Substitutions in a minibinder modelled against ribosome maturation factor RimM

The starting design was a 65-residue helical minibinder that lay with its second and third helices against RimM from Sphingobacteriaceae.

Target sequence: MKSEEFVEIGYITKTHGLKGDVQVAFSYHEPEKLKMNAVFLEIGGKMVPYFVSSFKLSQQTTGYFLFEDIDHIDKAKALVKKRIFLQQKTMPKKKKEEFTFKDLQGFVVVDLQHGELGQIESVREYPQQFLATVNYQEKEVLFPLSEDFIEDIDIANRILKIELPEGLLDVYLS

Starting design: QRRFSEEELLEYFLSLAERAARDFVETGDKEAIREFLEYFAERVDGRTFSRLFRELIEMIKELRQ

Predicted complex (target, then binder):
């Protein structure tokens, strides 16, 4: 699929019990946040979907899966050493109710044309938008936090990637 | 009661942007920019606001040429 991207989340290490469960070692740092009603195994260079009947997280890095139609240890053995993926689209993001653009205060802003601008010093909420400020070269630059300008939000690394209107920084620097 | 078309209303908003741009270019006072942006941040949707923001920057660039 030309538009499909996958993220590796772990690796099947061994069978678990006699009923077809498998043990997974997670490479993803927050496995408890993953939505795993279906996962993909890489088999013969193809991404093959497996639907999850049950999942239990034992420790931060270990989980136990039972897949539909994998109902005996012999079937589970065929999955040992397979890599497990999720579609990029299903990877967790902060819930809308827990994250707003006001939470971007302190993020490092990286503009596509000018590179790193600095950290967001303030975010002010208005009825239908948020305005942010950064201190760039000792000038306070005010700009909207809008889908029209935002290219990506990397919450884990606290980076906001944007493309500001051409000339905006020149307005503030002169 | 008279209602403006969307185009008439946008033209009025753009005239306000031009005045803010001229005030900034003539005075160098960034407060003209802040006041314009905060005024519209209270009053228009995000799509309209982003357009007005882009147009303000472009008007300033044109006035400085």
């Amino acid at each position: 699929m030309k538009s499909e991207e996958f993220v590796e989340i772990g690796y099947i290490t061994k069978t678990h019990g006699l009923k077809g469960d498998v043990q997974v070692a997670f490479s993803y740092h927050e496995p408890e946040k993953l939505k795993m009603n279906a996962v993909f195994l890489e088999i013969g260079g193809k991404m093959v979907p497996y639907f999850v009947s049950s999942f239990k997280l034992s420790q931060q890095t270990t989980g136990y899966f039972l897949f539909e139609d994998i109902d005996h240890i012999d079937k589970a053995k065929a999955l040992v050493k397979k890599r497990i993926f999720l579609q990029q689209k299903t990877m967790p993001k902060k819930k809308k109710e827990e994250f707003t653009f006001k939470d971007l205060q302190g993020f490092v802003v990286v503009d596509l044309q000018h590179g790193e601008l600095g950290q967001i010093e303030s975010v002010r909420e208005y009825p239908q938008q948020f305005l942010a400020t950064v201190n760039y070269q000792e000038k306070e630059v005010l700009f909207p936090l809008s889908e029209d300008f935002i290219e990506d939000i990397d919450i884990a690394n606290r980076i906001l990637k944007i493309e500001l209107p051409e000339g905006l920084l020149d307005v503030y620097l002169s | 009661q008279r209602r403006f078309s969307e185009e008439e209303l946008l033209e009025y908003f753009l005239s306000l942007a031009e005045r803010a741009a001229r005030d900034f270019v003539e005075t160098g006072d960034k407060e003209a920019i802040r006041e314009f942006l905060e005024y519209f941040a209270e009053r228009v949707d995000g799509r309209t606001f982003s357009r007005l923001f882009r147009e303000l920057i472009e008007m300033i660039k044109e006035l400085r040429q």

Binder residues Leu37, Ala41, Phe49, Phe53, Ile57 and Ile60 covered a largely nonpolar target surface that included Tyr126, Leu131, Leu142, Pro144, Phe149, Leu168 and Val171. Binder Arg34 and Glu38 formed salt bridges with target Glu140 and Arg124. All structures and outcomes here were computed, and none was measured. Each design was compared with its parent, the best design up to that point. Substitutions always refer to the binder, and residues numbered above 65 belong to the target.

1. F40I/S50D replaced Phe40, which grazed Gln129 from helix 2, and Ser50, which hydrogen-bonded to Ser146 and Asp148 from helix 3. Predicted binding was essentially unchanged, and the starting design remained the parent. Ile40 stayed peripheral. Asp50 kept the Ser146 bond but lay near the like-charged Asp148, apparently at little net cost.

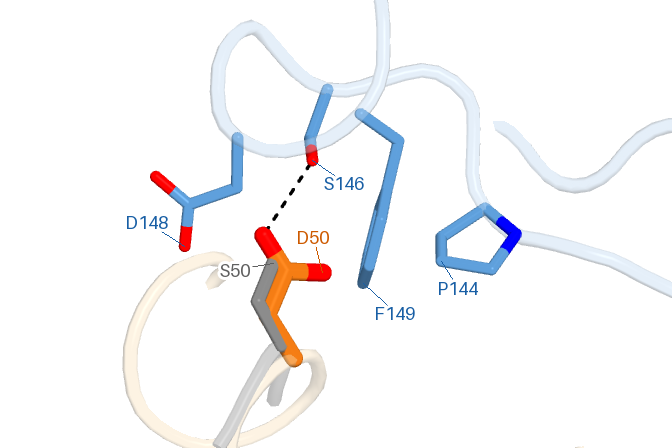
S50D beside target Pro144, Ser146, Asp148 and Phe149, with the old side chain gray, the new one orange and target residues blue. Only one of the repeated predictions is pictured each time, with dashes for its possible hydrogen bonds; the discussion ignores those that don't recur across predictions.

2. K30P/F53R changed Lys30, which rested on Tyr172 and bonded to its backbone, and Phe53, which sat among Phe143, Pro144, Phe149, Pro165 and Leu168. Predicted binding was far weaker, and the pair was dropped. No reliable complex emerged. A charge in that nonpolar pocket and a proline in helix 2 were both plausible causes.

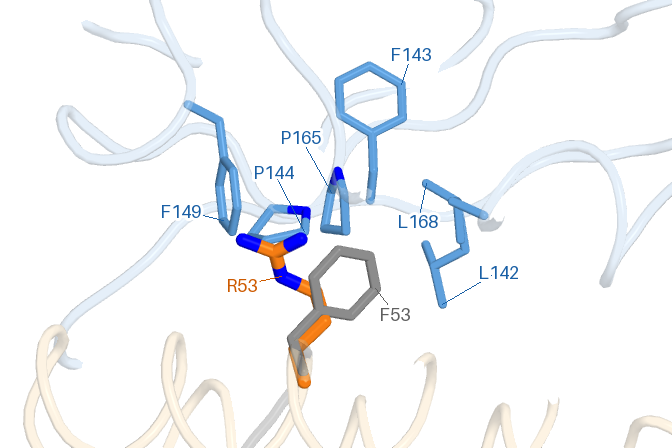
F53R overlaid on the parent's pose, near target Phe143, Pro144, Phe149 and Leu168.

3. L16Q/F24L altered two helix 1 residues: Leu16, which had no lasting target contact, and Phe24, which lay against Val171. The modelled interface improved, and this design became the parent. Gln16 stayed clear of the target and Leu24 only brushed Val171. Lys30 no longer sat near the like-charged Lys139, but it and Lys61 each lost a hydrogen bond, so the contacts did not clearly explain the gain.

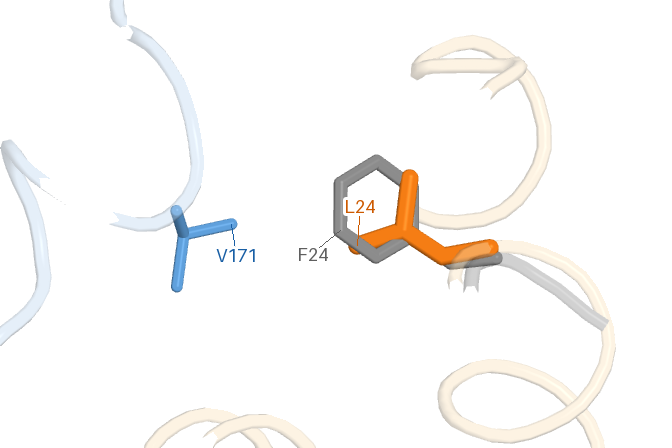
F24L beside target Val171.

4. L24M/F53V exchanged Leu24, at the edge of Val171, and the pocket residue Phe53. Computed binding went down, and neither change was kept. Met24 was as marginal as leucine, whereas Val53 scarcely reached even Pro144. An underfilled pocket was the likely cause.

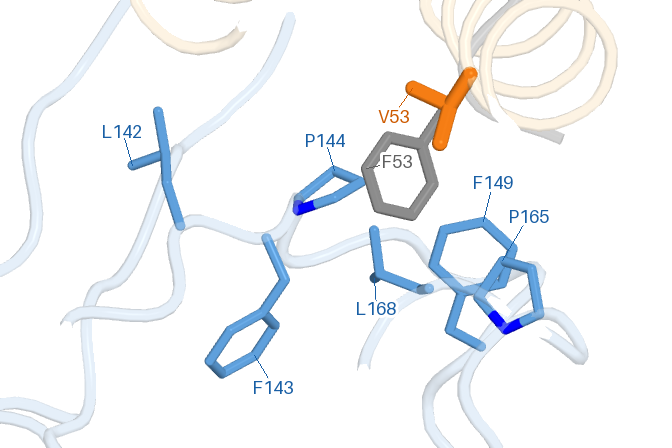
F53V among target Phe143, Pro144, Phe149, Pro165 and Leu168.

5. E38L/S50V/I57M/E58A replaced the partner of Arg124 (Glu38), a hydrogen-bonding serine (Ser50), a residue lying on Gly167 and Leu168 (Ile57) and one skimming Glu166 (Glu58). The modelled interface deteriorated sharply, and the parent stood. Leu38 met Leu142, Val50 lay on Asp148 and Phe149, Met57 added Pro165, and Ala58 touched nothing consistently. The lost salt bridge may have mattered, as may Phe53 losing Phe143, but the four effects could not be separated.

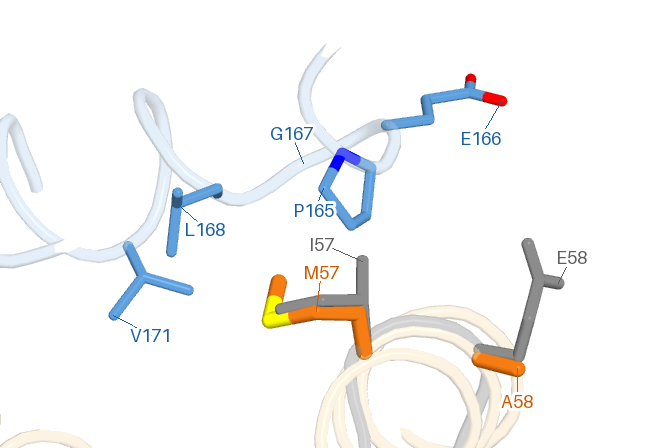
I57M/E58A near target Pro165, Glu166, Gly167 and Leu168, with the parent overlaid on the new pose.

6. R34Y/F49V changed Arg34, which paired with Glu140 and contacted Leu142, and Phe49, which covered Gln129, Leu131 and Pro144. The pair was predicted to weaken binding and was discarded. Tyr34 traded the salt bridge for a bond to the Glu140 backbone and a contact with Tyr172, while Val49 fell short of Leu131. Either loss could have outweighed the new contacts, which included an Arg47–Asp148 salt bridge.

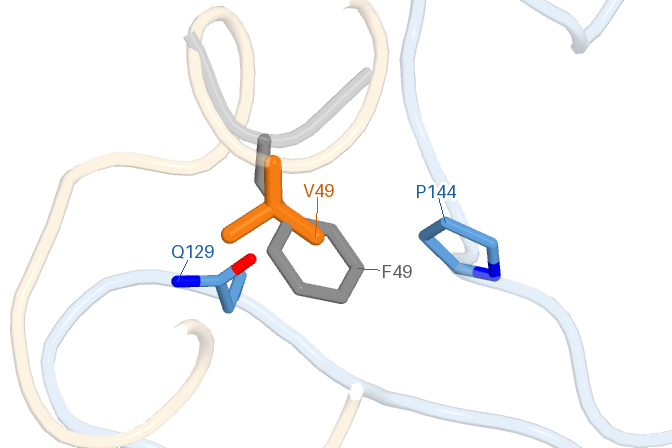
F49V near target Gln129 and Pro144, with the parent overlaid on the new pose.

7. L24F/S50D/F53W/K61A restored phenylalanine beside Val171 and replaced Ser50 at Ser146 and Asp148, Phe53 in its pocket, and Lys61, which grazed Glu166 and Gly167. Predicted binding was greatly reduced, so the parent was retained. Phe24 regained Val171, Asp50 again faced Asp148, and Ala61 left the interface. Trp53 reached the same five residues as phenylalanine but may have been too bulky; undoing F24L could also have contributed.

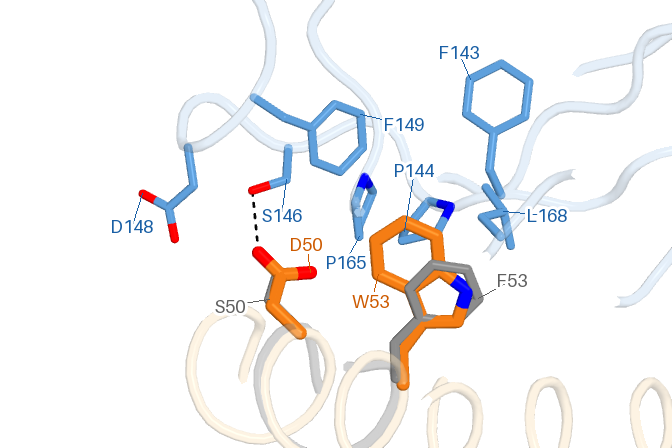
F53W and S50D near target Pro144, Ser146, Asp148, Phe149 and Leu168, with the parent overlaid on the new pose.

8. E38W/D45S/F49Q/R54Y altered Glu38 at Arg124, the loop residue Asp45 near Gln128 and Gln129, Phe49 over Leu131, and Arg54 on Phe149. Computed binding fell steeply, and the set was dropped. The design could not be placed with confidence, perhaps because a salt bridge and an aromatic contact were removed together.

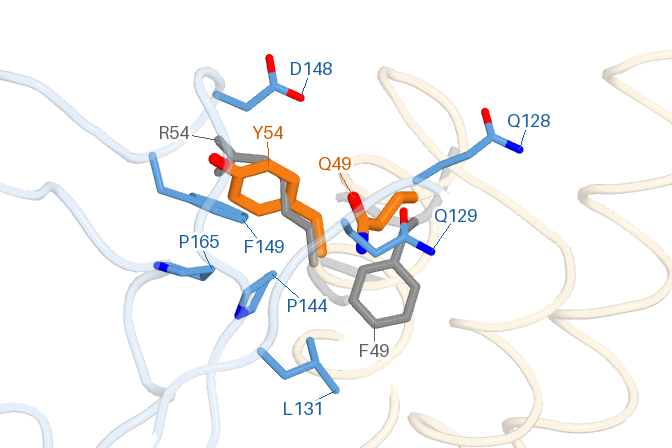
F49Q and R54Y overlaid on the parent's pose, near target Gln129, Leu131, Pro144 and Phe149.

9. A41S/G46A/F49N/F53V changed Ala41, which sat against Tyr126 and Leu131, Gly46, whose backbone bonded to Gln129, and both central phenylalanines. Predicted binding was much weaker, and the parent stayed in place. The binding mode became uncertain, probably because smaller or more polar side chains could no longer cover the target's nonpolar surface.

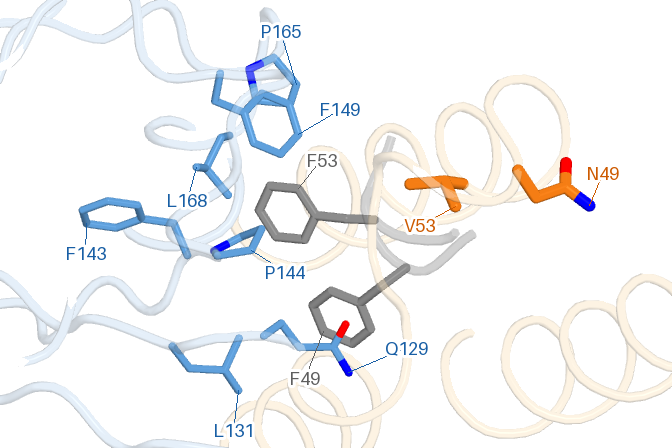
F53V and F49N overlaid on the parent's pose, near target Leu131, Pro144, Phe149 and Leu168.

10. S50V/K61R replaced Ser50, bonded to Ser146 and Asp148, and Lys61, in slight contact with Glu166 and Gly167. Predicted binding was stronger, making this the new parent. Val50 gave up the hydrogen bonds but stayed against Asp148 and Phe149, and Arg61 formed a salt bridge with Glu166. The new charge pair and a compact nonpolar group beside Phe149 could each have helped. Valine alone therefore seemed unlikely to explain design 5.

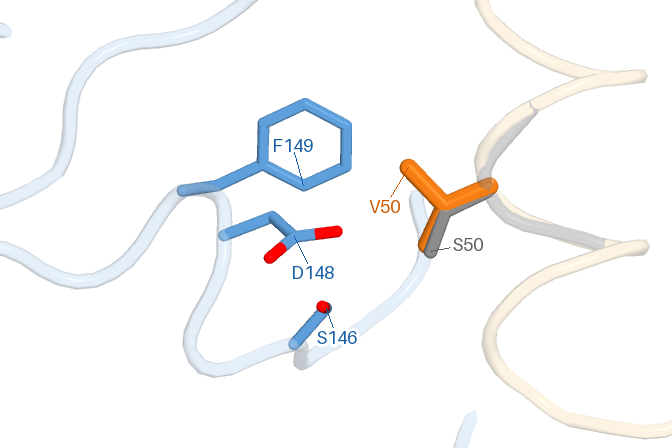
S50V beside target Ser146, Asp148 and Phe149, with the parent overlaid on the new pose.

11. Q1L/D45N changed Gln1, away from the interface, and Asp45, at the fringe of Gln128 and Gln129. Computed binding stayed about level, and the pair was not adopted. Contacts were as before, suggesting that the charge at position 45 was dispensable.

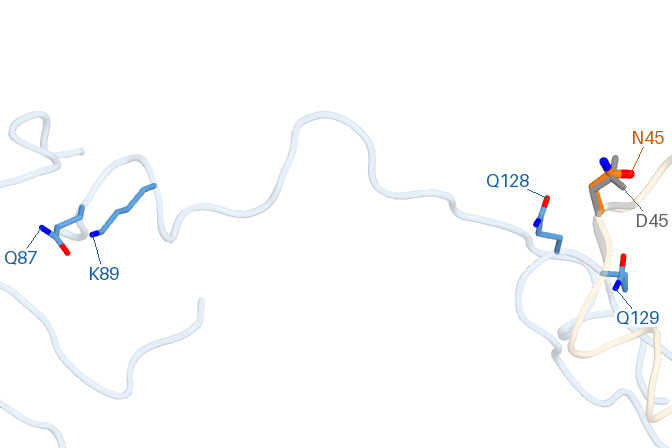
D45N with target Gln87, Lys89, Gln128 and Gln129.

12. D45K/F53M altered the same fringe aspartate and the pocket residue Phe53. The modelled interface deteriorated markedly, and both were discarded. Lys45 remained peripheral. Met53 missed Phe143, and binder Val50, Arg54 and Ile57 each lost a contact. A flexible chain probably filled the pocket less well than a flat ring, although the charge reversal was not tested alone.

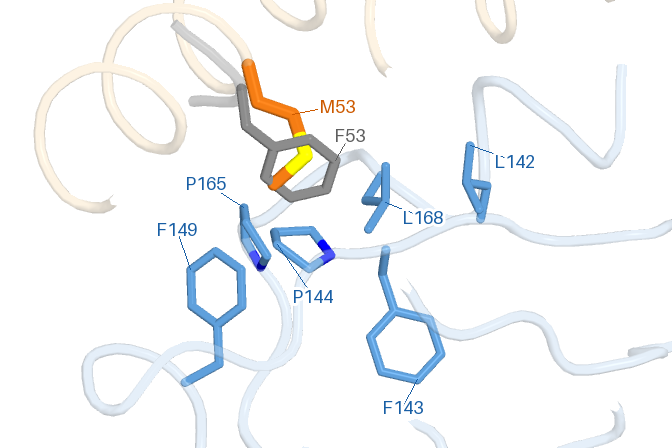
F53M among target Phe143, Pro144, Phe149, Pro165 and Leu168.

13. R3G/E6D changed two residues near the amino terminus, neither in sustained contact with the target. Predicted binding was about the same, and the parent was kept. The replacements also stayed out of the interface.

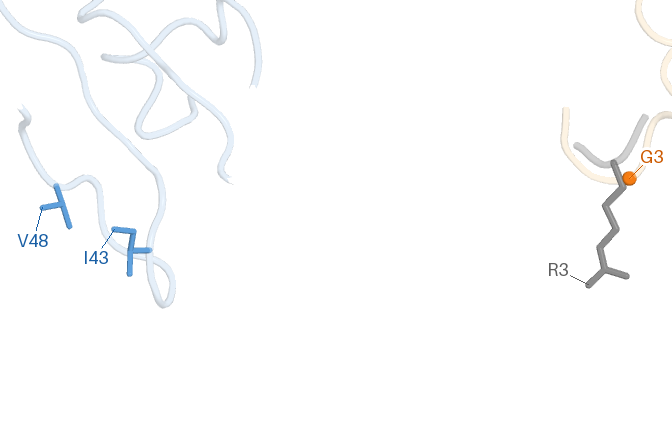
R3G with target Ile43 and Val48.

14. Q1G/V50Y replaced the noncontacting Gln1 and Val50, which lay on Asp148 and Phe149. The pair was predicted to weaken binding greatly and was dropped. Tyr50 touched the same residues, but Arg54 lost Phe149 and Ile57 exchanged Pro165 for Val171. With Gly1 making no contact, the large ring had probably disturbed the seating of helix 3.

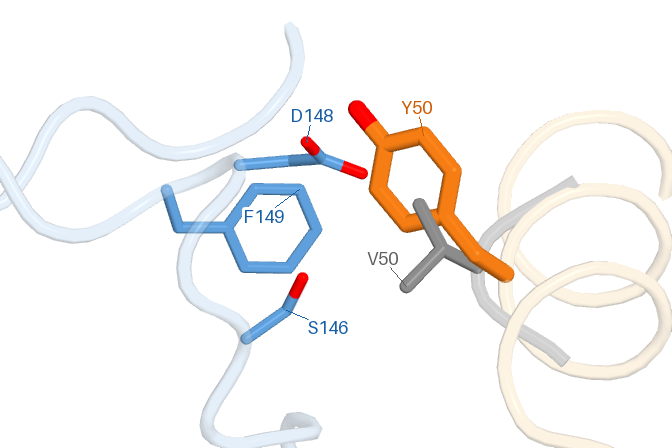
V50Y beside target Ser146, Asp148 and Phe149.

15. L9F/F49G changed Leu9, outside the interface in helix 1, and Phe49, over Gln129, Leu131 and Pro144. Computed binding went down sharply, leaving the parent in place. Phe9 made no lasting contact, Gly49 only grazed Gln129, and Ala41 lost its backbone bond to that residue. Removing the ring probably left a gap that a few new contacts elsewhere could not offset, and glycine may have loosened the helix.

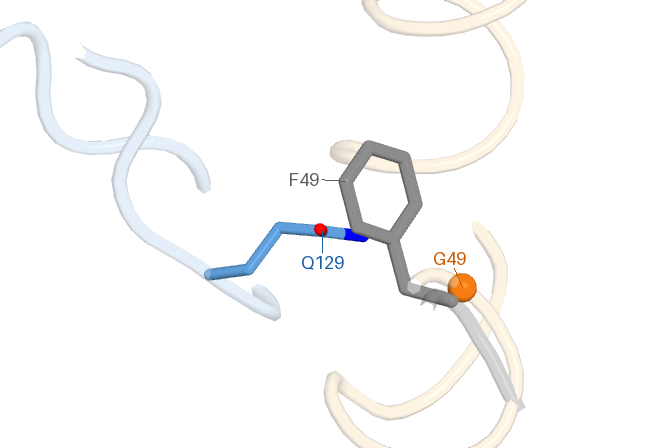
F49G near target Gln129, with the parent overlaid on the new pose.

16. F40Y/D45N/G46S/E55A altered Phe40, Asp45 and Gly46, all now in only light contact around Gln129, and Glu55, which did not engage the target. Predicted binding was improved, and all four were carried forward. Ser46 made a backbone hydrogen bond to Gln129, the other three added no contacts, and Arg64 lost its bond to Ser174. A better-settled turn into helix 3 was possible, but no single substitution could be credited.

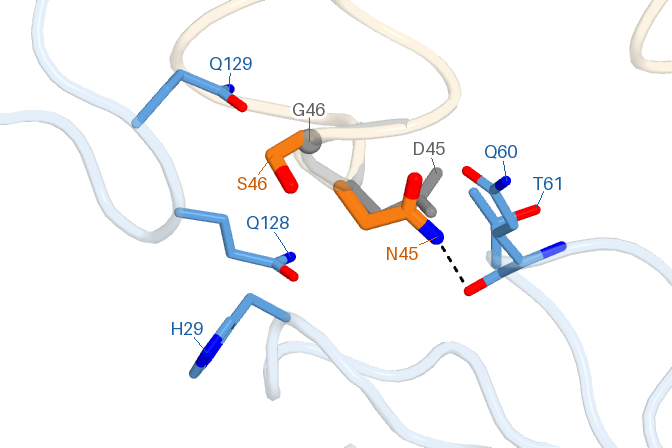
D45N/G46S near target Gln128 and Gln129, with the parent overlaid on the new pose.

17. E6S/Y40N/F49Y/I60W replaced the noncontacting Glu6, Tyr40 at the edge of Gln129, Phe49 over Leu131, and Ile60 on Val171. Predicted binding was reduced, and the set was not kept. Ser6 and Asn40 added nothing, while Trp60 extended to Asp170 and Ser174. Both Tyr49 and Ala41 lost Leu131, suggesting that the added hydroxyl suited this nonpolar spot poorly, though the tryptophan may have shared the blame.

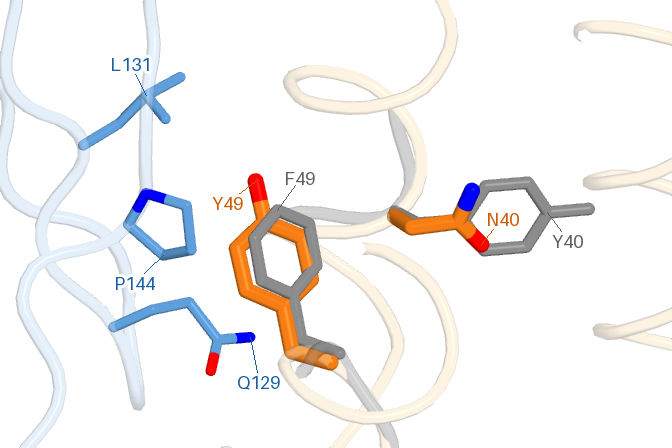
F49Y and Y40N near target Gln129, Leu131 and Pro144.

18. Q1L/F4M/E6D/S46P changed three amino-terminal residues outside the interface and Ser46, whose backbone bonded to Gln129. Computed binding was largely unchanged, and the parent was retained. Pro46, which has no backbone amide hydrogen, lost that bond and rested on Gln128. The bond thus appeared replaceable, perhaps offset by contacts gained at binder Ile33, Arg34 and Arg64.

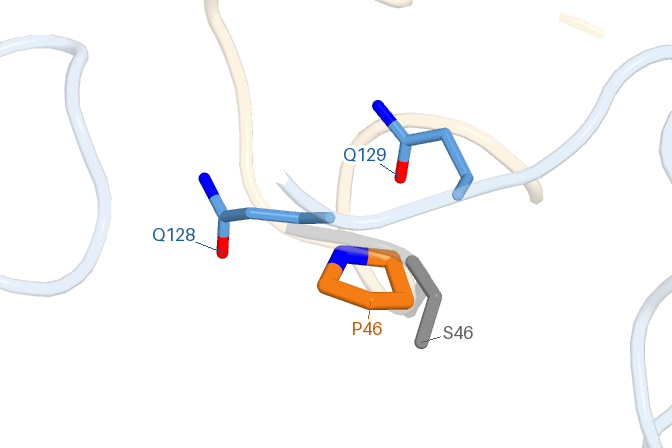
S46P beside target Gln128 and Gln129, with the parent overlaid on the new pose.

Design 16 was the best overall and carried L16Q/F24L/F40Y/D45N/G46S/S50V/E55A/K61R. Its interface was modelled with confidence, and its predicted binding was far stronger than that of the starting design.

Final design: QRRFSEEELLEYFLSQAERAARDLVETGDKEAIREFLEYYAERVNSRTFVRLFRALIEMIRELRQ

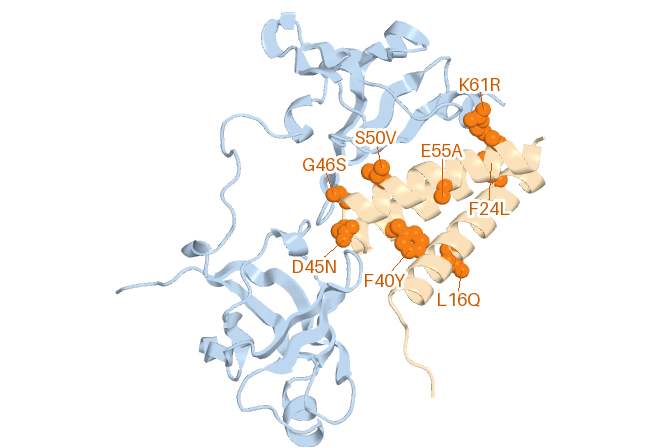
The final complex, with the target pale blue, the binder pale orange and side chains that differ from the start as orange spheres.

For this target, the predictions favored two phenylalanines on helix 3: Phe49 over Leu131 and Pro144, and Phe53 in the pocket formed by Phe143, Pro144, Phe149, Pro165 and Leu168. Every design that replaced either had weaker predicted binding, although other substitutions always came with the change. The best design surrounded them with aliphatic side chains (Leu37, Ala41, Val50, Ile57 and Ile60). At the rim it matched target charges, setting Arg34 against Glu140, Glu38 against Arg124 and Arg61 against Glu166. The binder's amino terminus and positions 40, 45 and 46 tolerated several changes. The predictions argued against smaller, larger or more polar residues at 49 and 53, a bulky ring at 50, and trading the rim salt bridges for nonpolar contacts.